# Reshaping a nanobody against a DUF3828 protein

The starting design is a nanobody that sits mainly against loops of a DUF3828 domain-containing protein from Alphaproteobacteria. Its structures and binding outcomes, however believable, all come from computation rather than measurement.

Target: MAPTETPKAYIERVFASYHSPSFNSLDHPGRYFAPKLVAAIAEDARLAGGEVGYLDGDPVCQCQDPAGLHAIVRQVTQQGRDAAKVRVSIAFTGEKPRTATFTLVRTKGGWRIADVSSSGEPSLLTALQTSNRKRAGKK

Starting nanobody: QVQLVESGGGLVRTGGSLRLSCAASGSIVKDQSRKWYRQAPGLQREWIATIRRRRHNDYASSVEGRFTGSRENEETVYLYLNNLEPEDTAVYYCEVYVWRSRVYYWGQGTQVTVSS

In silico complex, binder last:
């Protein structure tokens, strides 16, 4: 039987990708994010027109510069077989740690990040959707 | 091409204050976080502050409460150095990592000297 990836193992694997200095979760959003979040990210980028939009960094590492990244999974809360929340302590060399909580859903292609919660931003998905609606207006 | 220029360093007595500035040229840096580092004689370069566009700033524990950063405008960031001590003597550097191009830019630094 092929092993099933746990929510913890998935998040650790995603954060391990930052060992590559060119890695950015936004380069291929469908690999990491669930469809609603992918759509919200894509709309933010479209509305920004090549400038910086609502997203001004990589929402996984909570960063622009991933150098010196240290990530530690602090808590996993399984919410049935197809959903989980993973709380991660994210730190960069010298800086104070931050906490982010990743809401995960299981898709046919494996786990995907459906939402991100961080200090001052309870839901990235909601924040993006709200910003997108305001900027799009009634064109 | 991005260029960073620090200024505002000088000689100050213990307990004194200085304001450092980091001026950037190039439109691509206007929305990027700016970092401050310092290098004291005989020591490795030390991160001291990250000044962000839309989020909270971070400070090294050695300077938190004494140093405060702010963004003046899209091009210029300040670092206010208060209650300076002799161990704050260093060359202070401004740095930006342009995350779209994944390139680091550094200024040439400004000297701060704190006398007893």
């Amino acid at each position: 039987m092929a092993p099933t990836e746990t929510p913890k193992a998935y998040i650790e694997r995603v954060f391990a990708s930052y060992h590559s200095p060119s890695f950015n979760s936004l380069d291929h959003p469908g690999r990491y994010f669930a469809p609603k979040l992918v759509a919200a990210i894509a709309e933010d980028a479209r509305l920004a027109g090549g400038e910086v939009g609502y997203l001004d960094g990589d929402p996984v590492c909570q960063c622009q510069d991933p150098a010196g990244l240290h990530a530690i999974v602090r808590q996993v809360t399984q919410q049935g077989r197809d959903a989980a929340k993973v709380r991660v302590s994210i730190a960069f060399t010298g800086e104070k740690p931050r906490t982010a909580t990743f809401t995960l859903v299981r898709t046919k292609g494996g786990w995907r990040i459906a939402d991100v919660s961080s200090s001052g931003e309870p839901s990235l998905l909601t924040a993006l959707q709200t910003s997108n609606r305001k900027r799009a207006g009634k064109k | 091409q991005v260029q960073l220029v620090e200024s505002g360093g000088g000689l100050v007595r213990t307990g004194g204050s200085l304001r450092l500035s980091c001026a950037a040229s190039g439109s691509i840096v206007k929305d990027q976080s700016r970092k401050w580092y310092r290098q004291a004689p005989g020591l490795q370069r030390e991160w001291i502050a990250t000044i962000r566009r839309r989020r909270h700033n971070d400070y090294a524990s050695s300077v938190e409460g004494r140093f405060t950063g702010s963004r003046e405008n899209e091009e210029t960031v300040y670092l206010y150095l208060n209650n300076l001590e002799p161990e704050d003597t260093a060359v202070y550097y401004c740095e930006v990592y342009v995350w779209r191009s994944r390139v680091y830019y550094w200024g040439q630094g400004t000297q701060v000297t704190v006398s007893s």

Numbering runs sequentially along each chain, not by an antibody scheme.

In the nanobody's CDR3, Trp99 rests against target Leu26, Asp56, Gly57 and Gln64, while Arg102 pairs with target Asp27. Nanobody Lys35, Tyr97 and Tyr104 gather around target Asp65, and CDR2 faces target Glu95 and Arg98.

Each round alters the nanobody and is compared with the working design, the best so far.

## D31L, R54K and W99F

What do D31L, R54K and W99F do together? The model finds binding less likely. Nanobody Asp31 lay against target Val52, Arg54 hydrogen-bonded to the target backbone, and Trp99 filled its patch. The variant cannot be placed reliably, so no single change can be blamed.

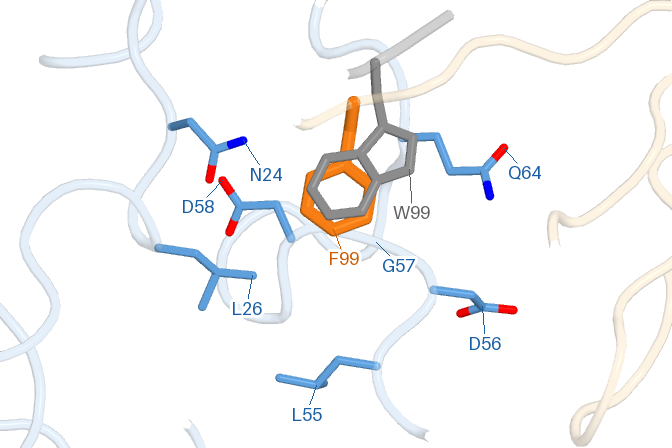
W99F near target Leu26, Asp56 and Gln64, with the old side chain gray, the new one orange and target residues blue. Dashes in these pictures mark polar contacts in a single prediction; the text goes by what most predictions agree on, which may be fewer bonds.

## R52S and Y59F

How do R52S and Y59F fare in CDR2? Predicted binding becomes less likely. Serine loses the arginine's salt bridge to target Glu95, probably being too short to reach, and the new phenylalanine only grazes target Lys96.

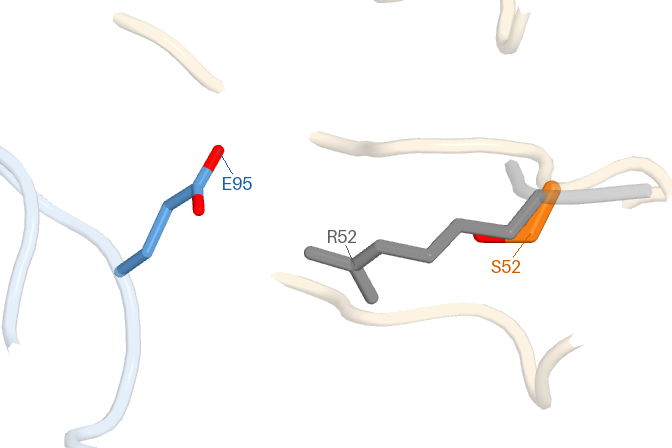
R52S beside target Glu95.

## Q32N and W99F

What if Q32N accompanies W99F? This variant is less likely to bind, by the model. Nanobody Gln32 only brushed target Gln64, and with no dependable placement for the variant, contacts cannot explain the result.

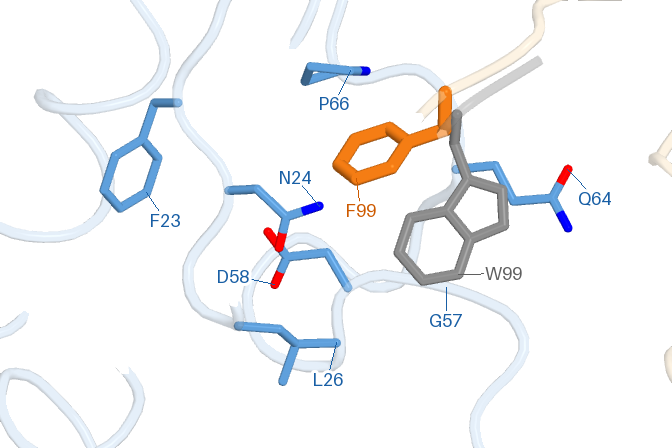
W99F laid onto the earlier design's pose, near target Asn24, Leu26 and Gln64.

## R54K, W99F and R100L

And R54K and W99F with R100L? The model rates binding more likely, and this becomes the working design. Nanobody Phe99 keeps the tryptophan's neighbours and adds target Asn24 and Asp58. Leu100 settles against target Glu51 and Val52, which arginine only skimmed, while Lys54 trades the backbone bond for a light touch on target Asp56.

The first round shared two of these changes, so gaining Leu100, keeping Asp31, or both probably made the difference.

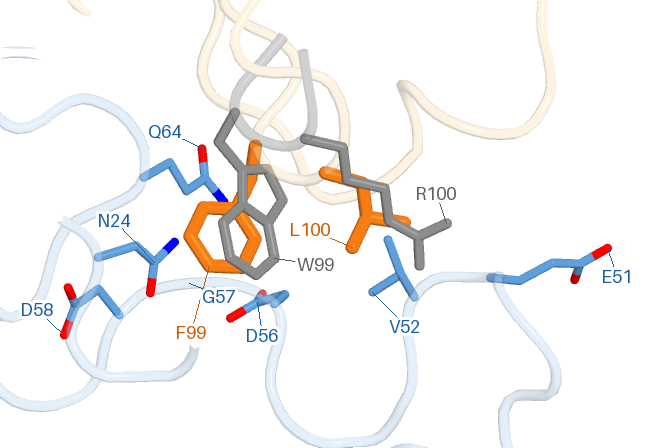
W99F and R100L with target Asn24, Glu51, Val52 and Gln64.

## R52K and D58Y

Where do R52K and D58Y lead? To a design far less likely to bind, by the model. Nanobody Arg52 paired with target Glu95, and nanobody Asp58 bonded to the backbone of target Lys96. The variant has no trustworthy pose; a shorter cation beside a bulky ring may fit poorly.

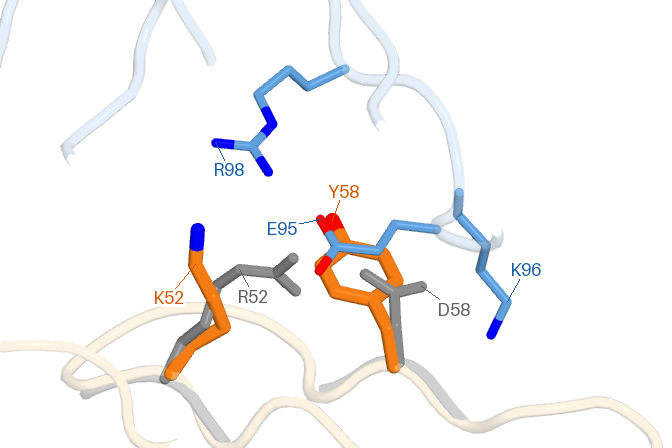
D58Y and R52K laid onto the earlier design's pose, near target Glu95, Lys96 and Arg98.

## D58S and F99W

What comes of D58S with F99W? The predicted chance of binding falls sharply. Nanobody Ser58 hydrogen-bonds to target Glu95, but the aspartate's hold on target Lys96 disappears, as does nanobody Thr50's bond to that glutamate. Tryptophan also gives up target Asn24 and Asp58. Either change could be responsible.

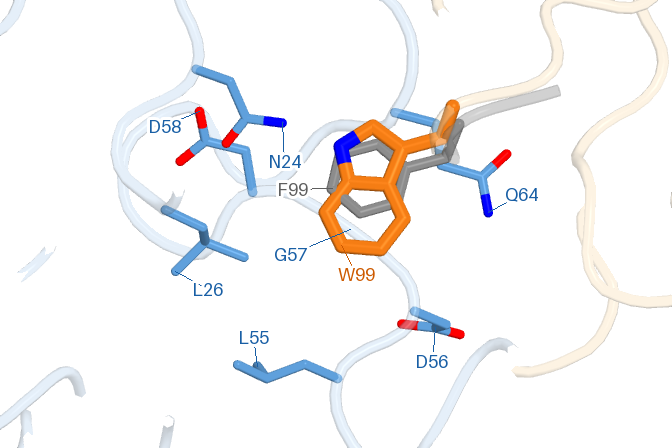
F99W among target Asn24, Leu26, Asp56 and Asp58.

## S33D and Y104R

How about S33D and Y104R? Binding is more likely, by the model, and both are carried forward. In CDR3, arginine replaces tyrosine's hydrogen bond to target Asp65 with a salt bridge. Nanobody Asp33 keeps serine's backbone bond to target Gln64, and Phe99 loses target Asn24. Charge pairing is a plausible, though not isolated, cause.

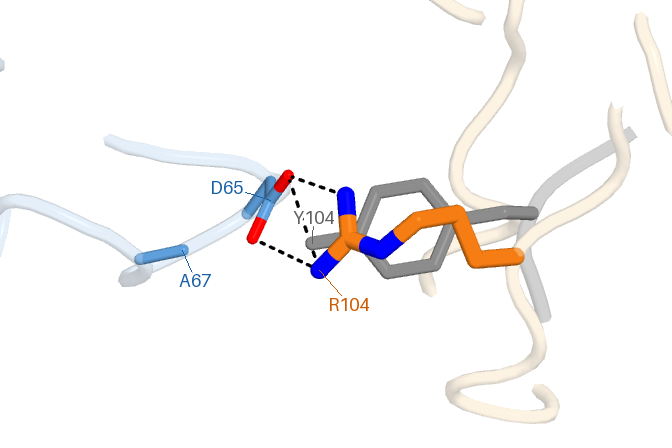
Y104R beside target Asp65 and Ala67.

## R52Y and D58S

What happens when R52Y joins D58S? The model makes binding more likely, and the working design takes both. Nanobody Tyr52 gives up a salt bridge but hydrogen-bonds to target Glu95 and Arg98. Ser58 bonds to the same glutamate, where aspartate had set like charges together.

Neutral polar groups may suit this patch of mixed charge. D58S also appeared in a losing round, so its company seems to matter.

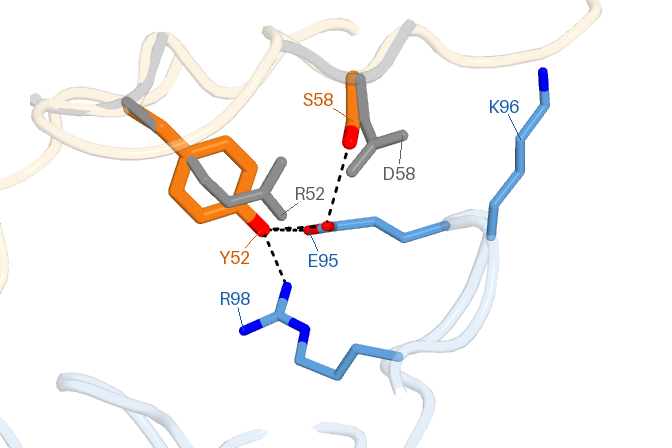
D58S and R52Y facing target Glu95, Lys96 and Arg98.

## K54R and Y97H

What is the effect of K54R and Y97H? They leave the nanobody less likely to bind, by the model. Arginine keeps the salt bridge that nanobody Lys54 now makes with target Asp56, but not its close packing. Histidine bonds to the backbone of target Gln64 yet loses tyrosine's contact with target Pro66. Reduced packing may outweigh the new bond.

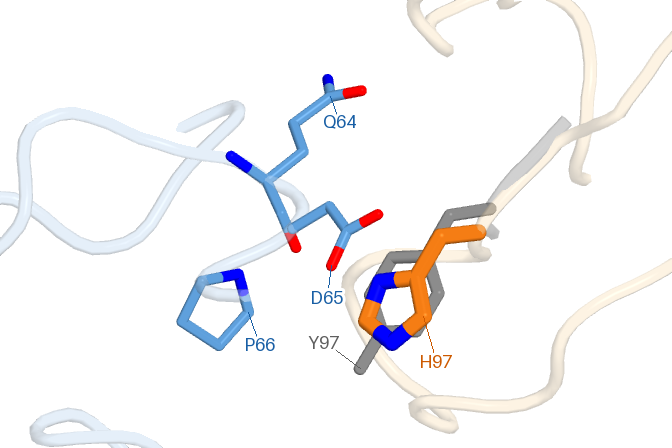
Y97H near target Gln64, Asp65 and Pro66.

## R55W and R104Y

How does R55W do alongside R104Y? The modelled likelihood of binding drops. In CDR2, tryptophan removes a positive charge near target Arg98 and reaches target Ser119, which looks helpful. But nanobody Tyr104 exchanges the salt bridge to target Asp65 for a hydrogen bond, possibly the greater cost.

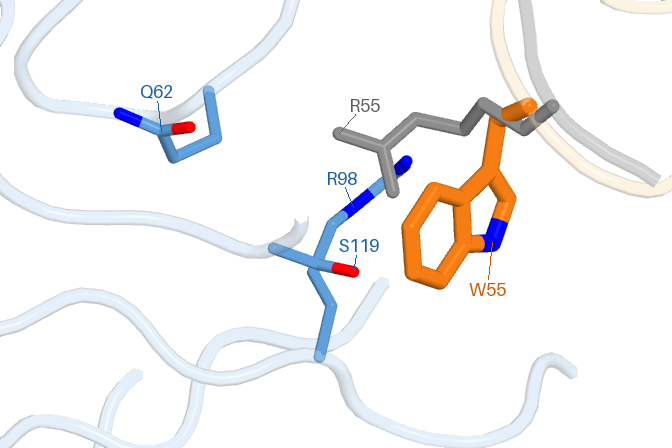
R55W with target Gln62, Arg98 and Ser119.

## Y52R, F99H and L100S

What follows from Y52R, F99H and L100S? Binding is much less likely in the model. Nanobody Arg52 sits near the like-charged target Arg98 without tyrosine's hydrogen bonds. His99 swaps broad packing for bonds to target Asn24 and Gln64, and Ser100 lets go of target Glu51 and Val52. New salt bridges elsewhere apparently cannot compensate.

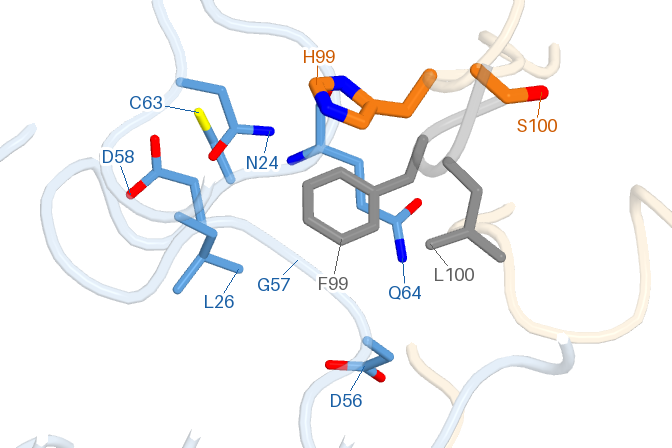
F99H and L100S near target Asn24, Leu26, Asp56 and Gln64.

## Y97S and F99E

What do Y97S and F99E bring to CDR3? A variant far less likely to bind, by the model, and without a reliable pose. Both rings that lay against target Gln64 and its neighbours are gone. Glutamate would also place negative charge near target Asp56 and Asp58, which probably repel it.

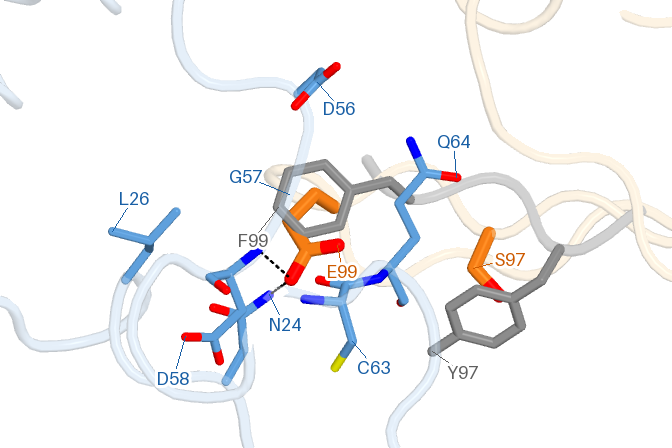
F99E and Y97S with target Leu26, Asp56, Asp58 and Gln64.

## R55W and R102T

And if R55W is paired with R102T? The model judges binding far less likely. Nanobody Trp55 still lies against target Arg98. Thr102 touches target Ser22 but loses arginine's bond to that residue's backbone, its contact with target Asn24 and its salt bridge to target Asp27. Those losses are the likelier cause, though R55W is never tried alone.

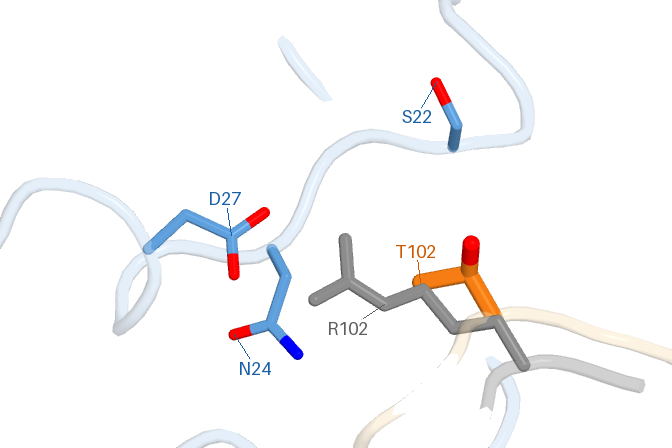
R102T beside target Ser22, Asn24 and Asp27.

## D31Y, Y59K and F99H

How do D31Y, Y59K and F99H compare? They are less likely to bind, by the model. Nanobody Tyr31 adds a hydrogen bond to target Glu51, and position 59 stays peripheral. His99 bonds to the backbone of target Asp56 but leaves target Leu26, Gly57 and Asp58, again suggesting that phenylalanine's coverage matters.

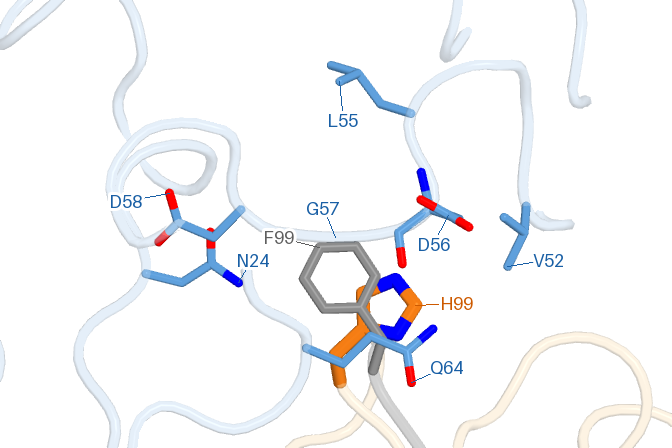
F99H among target Asn24, Asp56, Gly57 and Gln64.

## D33I and T50R

What about D33I with T50R? Binding comes out less likely in the prediction. Nanobody Ile33 keeps the backbone bond to target Gln64 and adds packing. Arg50 turns threonine's hydrogen bond to target Glu95 into a salt bridge and bonds to the backbone of target Thr93. However, nanobody Trp47 and Lys54 lose packing, so the larger side chains may unsettle the fit.

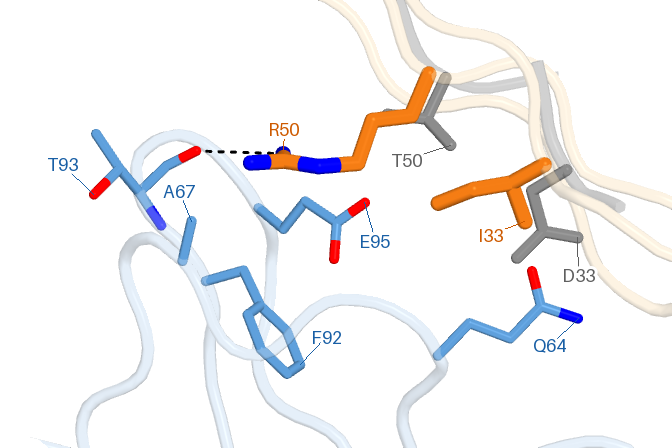
T50R and D33I near target Gln64, Thr93 and Glu95.

## D33E and R55E

Where do D33E and R55E leave the design? Less likely to bind, by the model. Nanobody Glu55 replaces repulsion from target Arg98 with a salt bridge, and Glu33 adds packing against target Gln64. Although Lys54 fits less closely to target Asp56, the contacts do not really explain the decline.

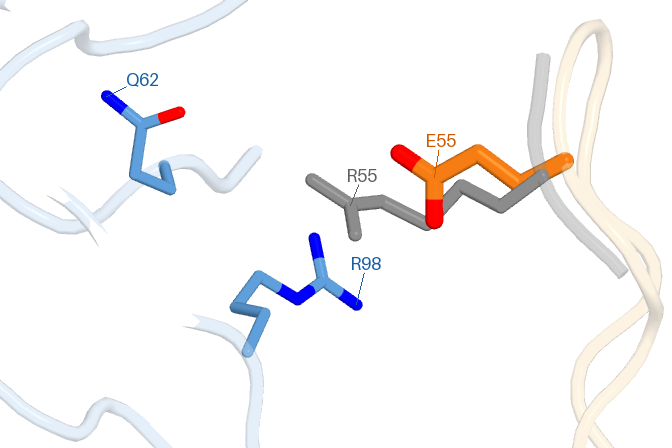
R55E beside target Gln62 and Arg98.

## K30A, Y52D and R104Y

What results from K30A, Y52D and R104Y? The model considers binding much less likely. Alanine removes only a faint contact with target Glu51. Nanobody Asp52 loses tyrosine's bonds to target Glu95 and Arg98, perhaps being too short or repelled by the glutamate, and Tyr104 again forfeits the salt bridge to target Asp65.

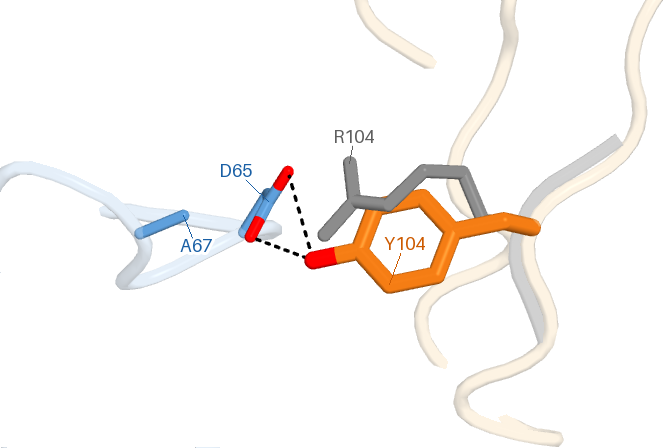
R104Y beside target Asp65 and Ala67.

## What this target wants

The best design is the one from the eighth round, carrying S33D, R52Y, R54K, D58S, W99F, R100L and Y104R. By the model, it is far more likely to bind than the start, and its interface is confidently predicted.

Final nanobody: QVQLVESGGGLVRTGGSLRLSCAASGSIVKDQDRKWYRQAPGLQREWIATIYRKRHNSYASSVEGRFTGSRENEETVYLYLNNLEPEDTAVYYCEVYVFLSRVRYWGQGTQVTVSS

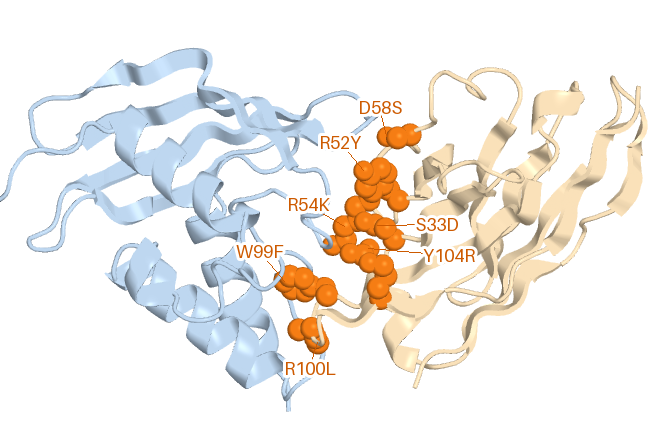
The final complex, with the target pale blue, the nanobody pale orange and side chains that differ from the start as orange spheres.

Since changes always came in groups, preferences at single positions are inferences. In CDR3, the predictions favor broad packing: nanobody Tyr97 along target Gln64 to Pro66, Phe99 against target Leu26 and Asp56 to Asp58, and Leu100 against target Glu51 and Val52. They also favor positive partners for the target's aspartates, with nanobody Arg102 at Asp27, Arg104 and Lys35 at Asp65, and Lys54 at Asp56.

Around target Glu95 and Arg98, they favor neutral hydrogen-bonding side chains, namely nanobody Thr50, Tyr52 and Ser58. They disfavor short side chains at nanobody positions 52 and 102, smaller or more polar ones at 97, 99 and 100, and adding salt bridges at the expense of existing packing.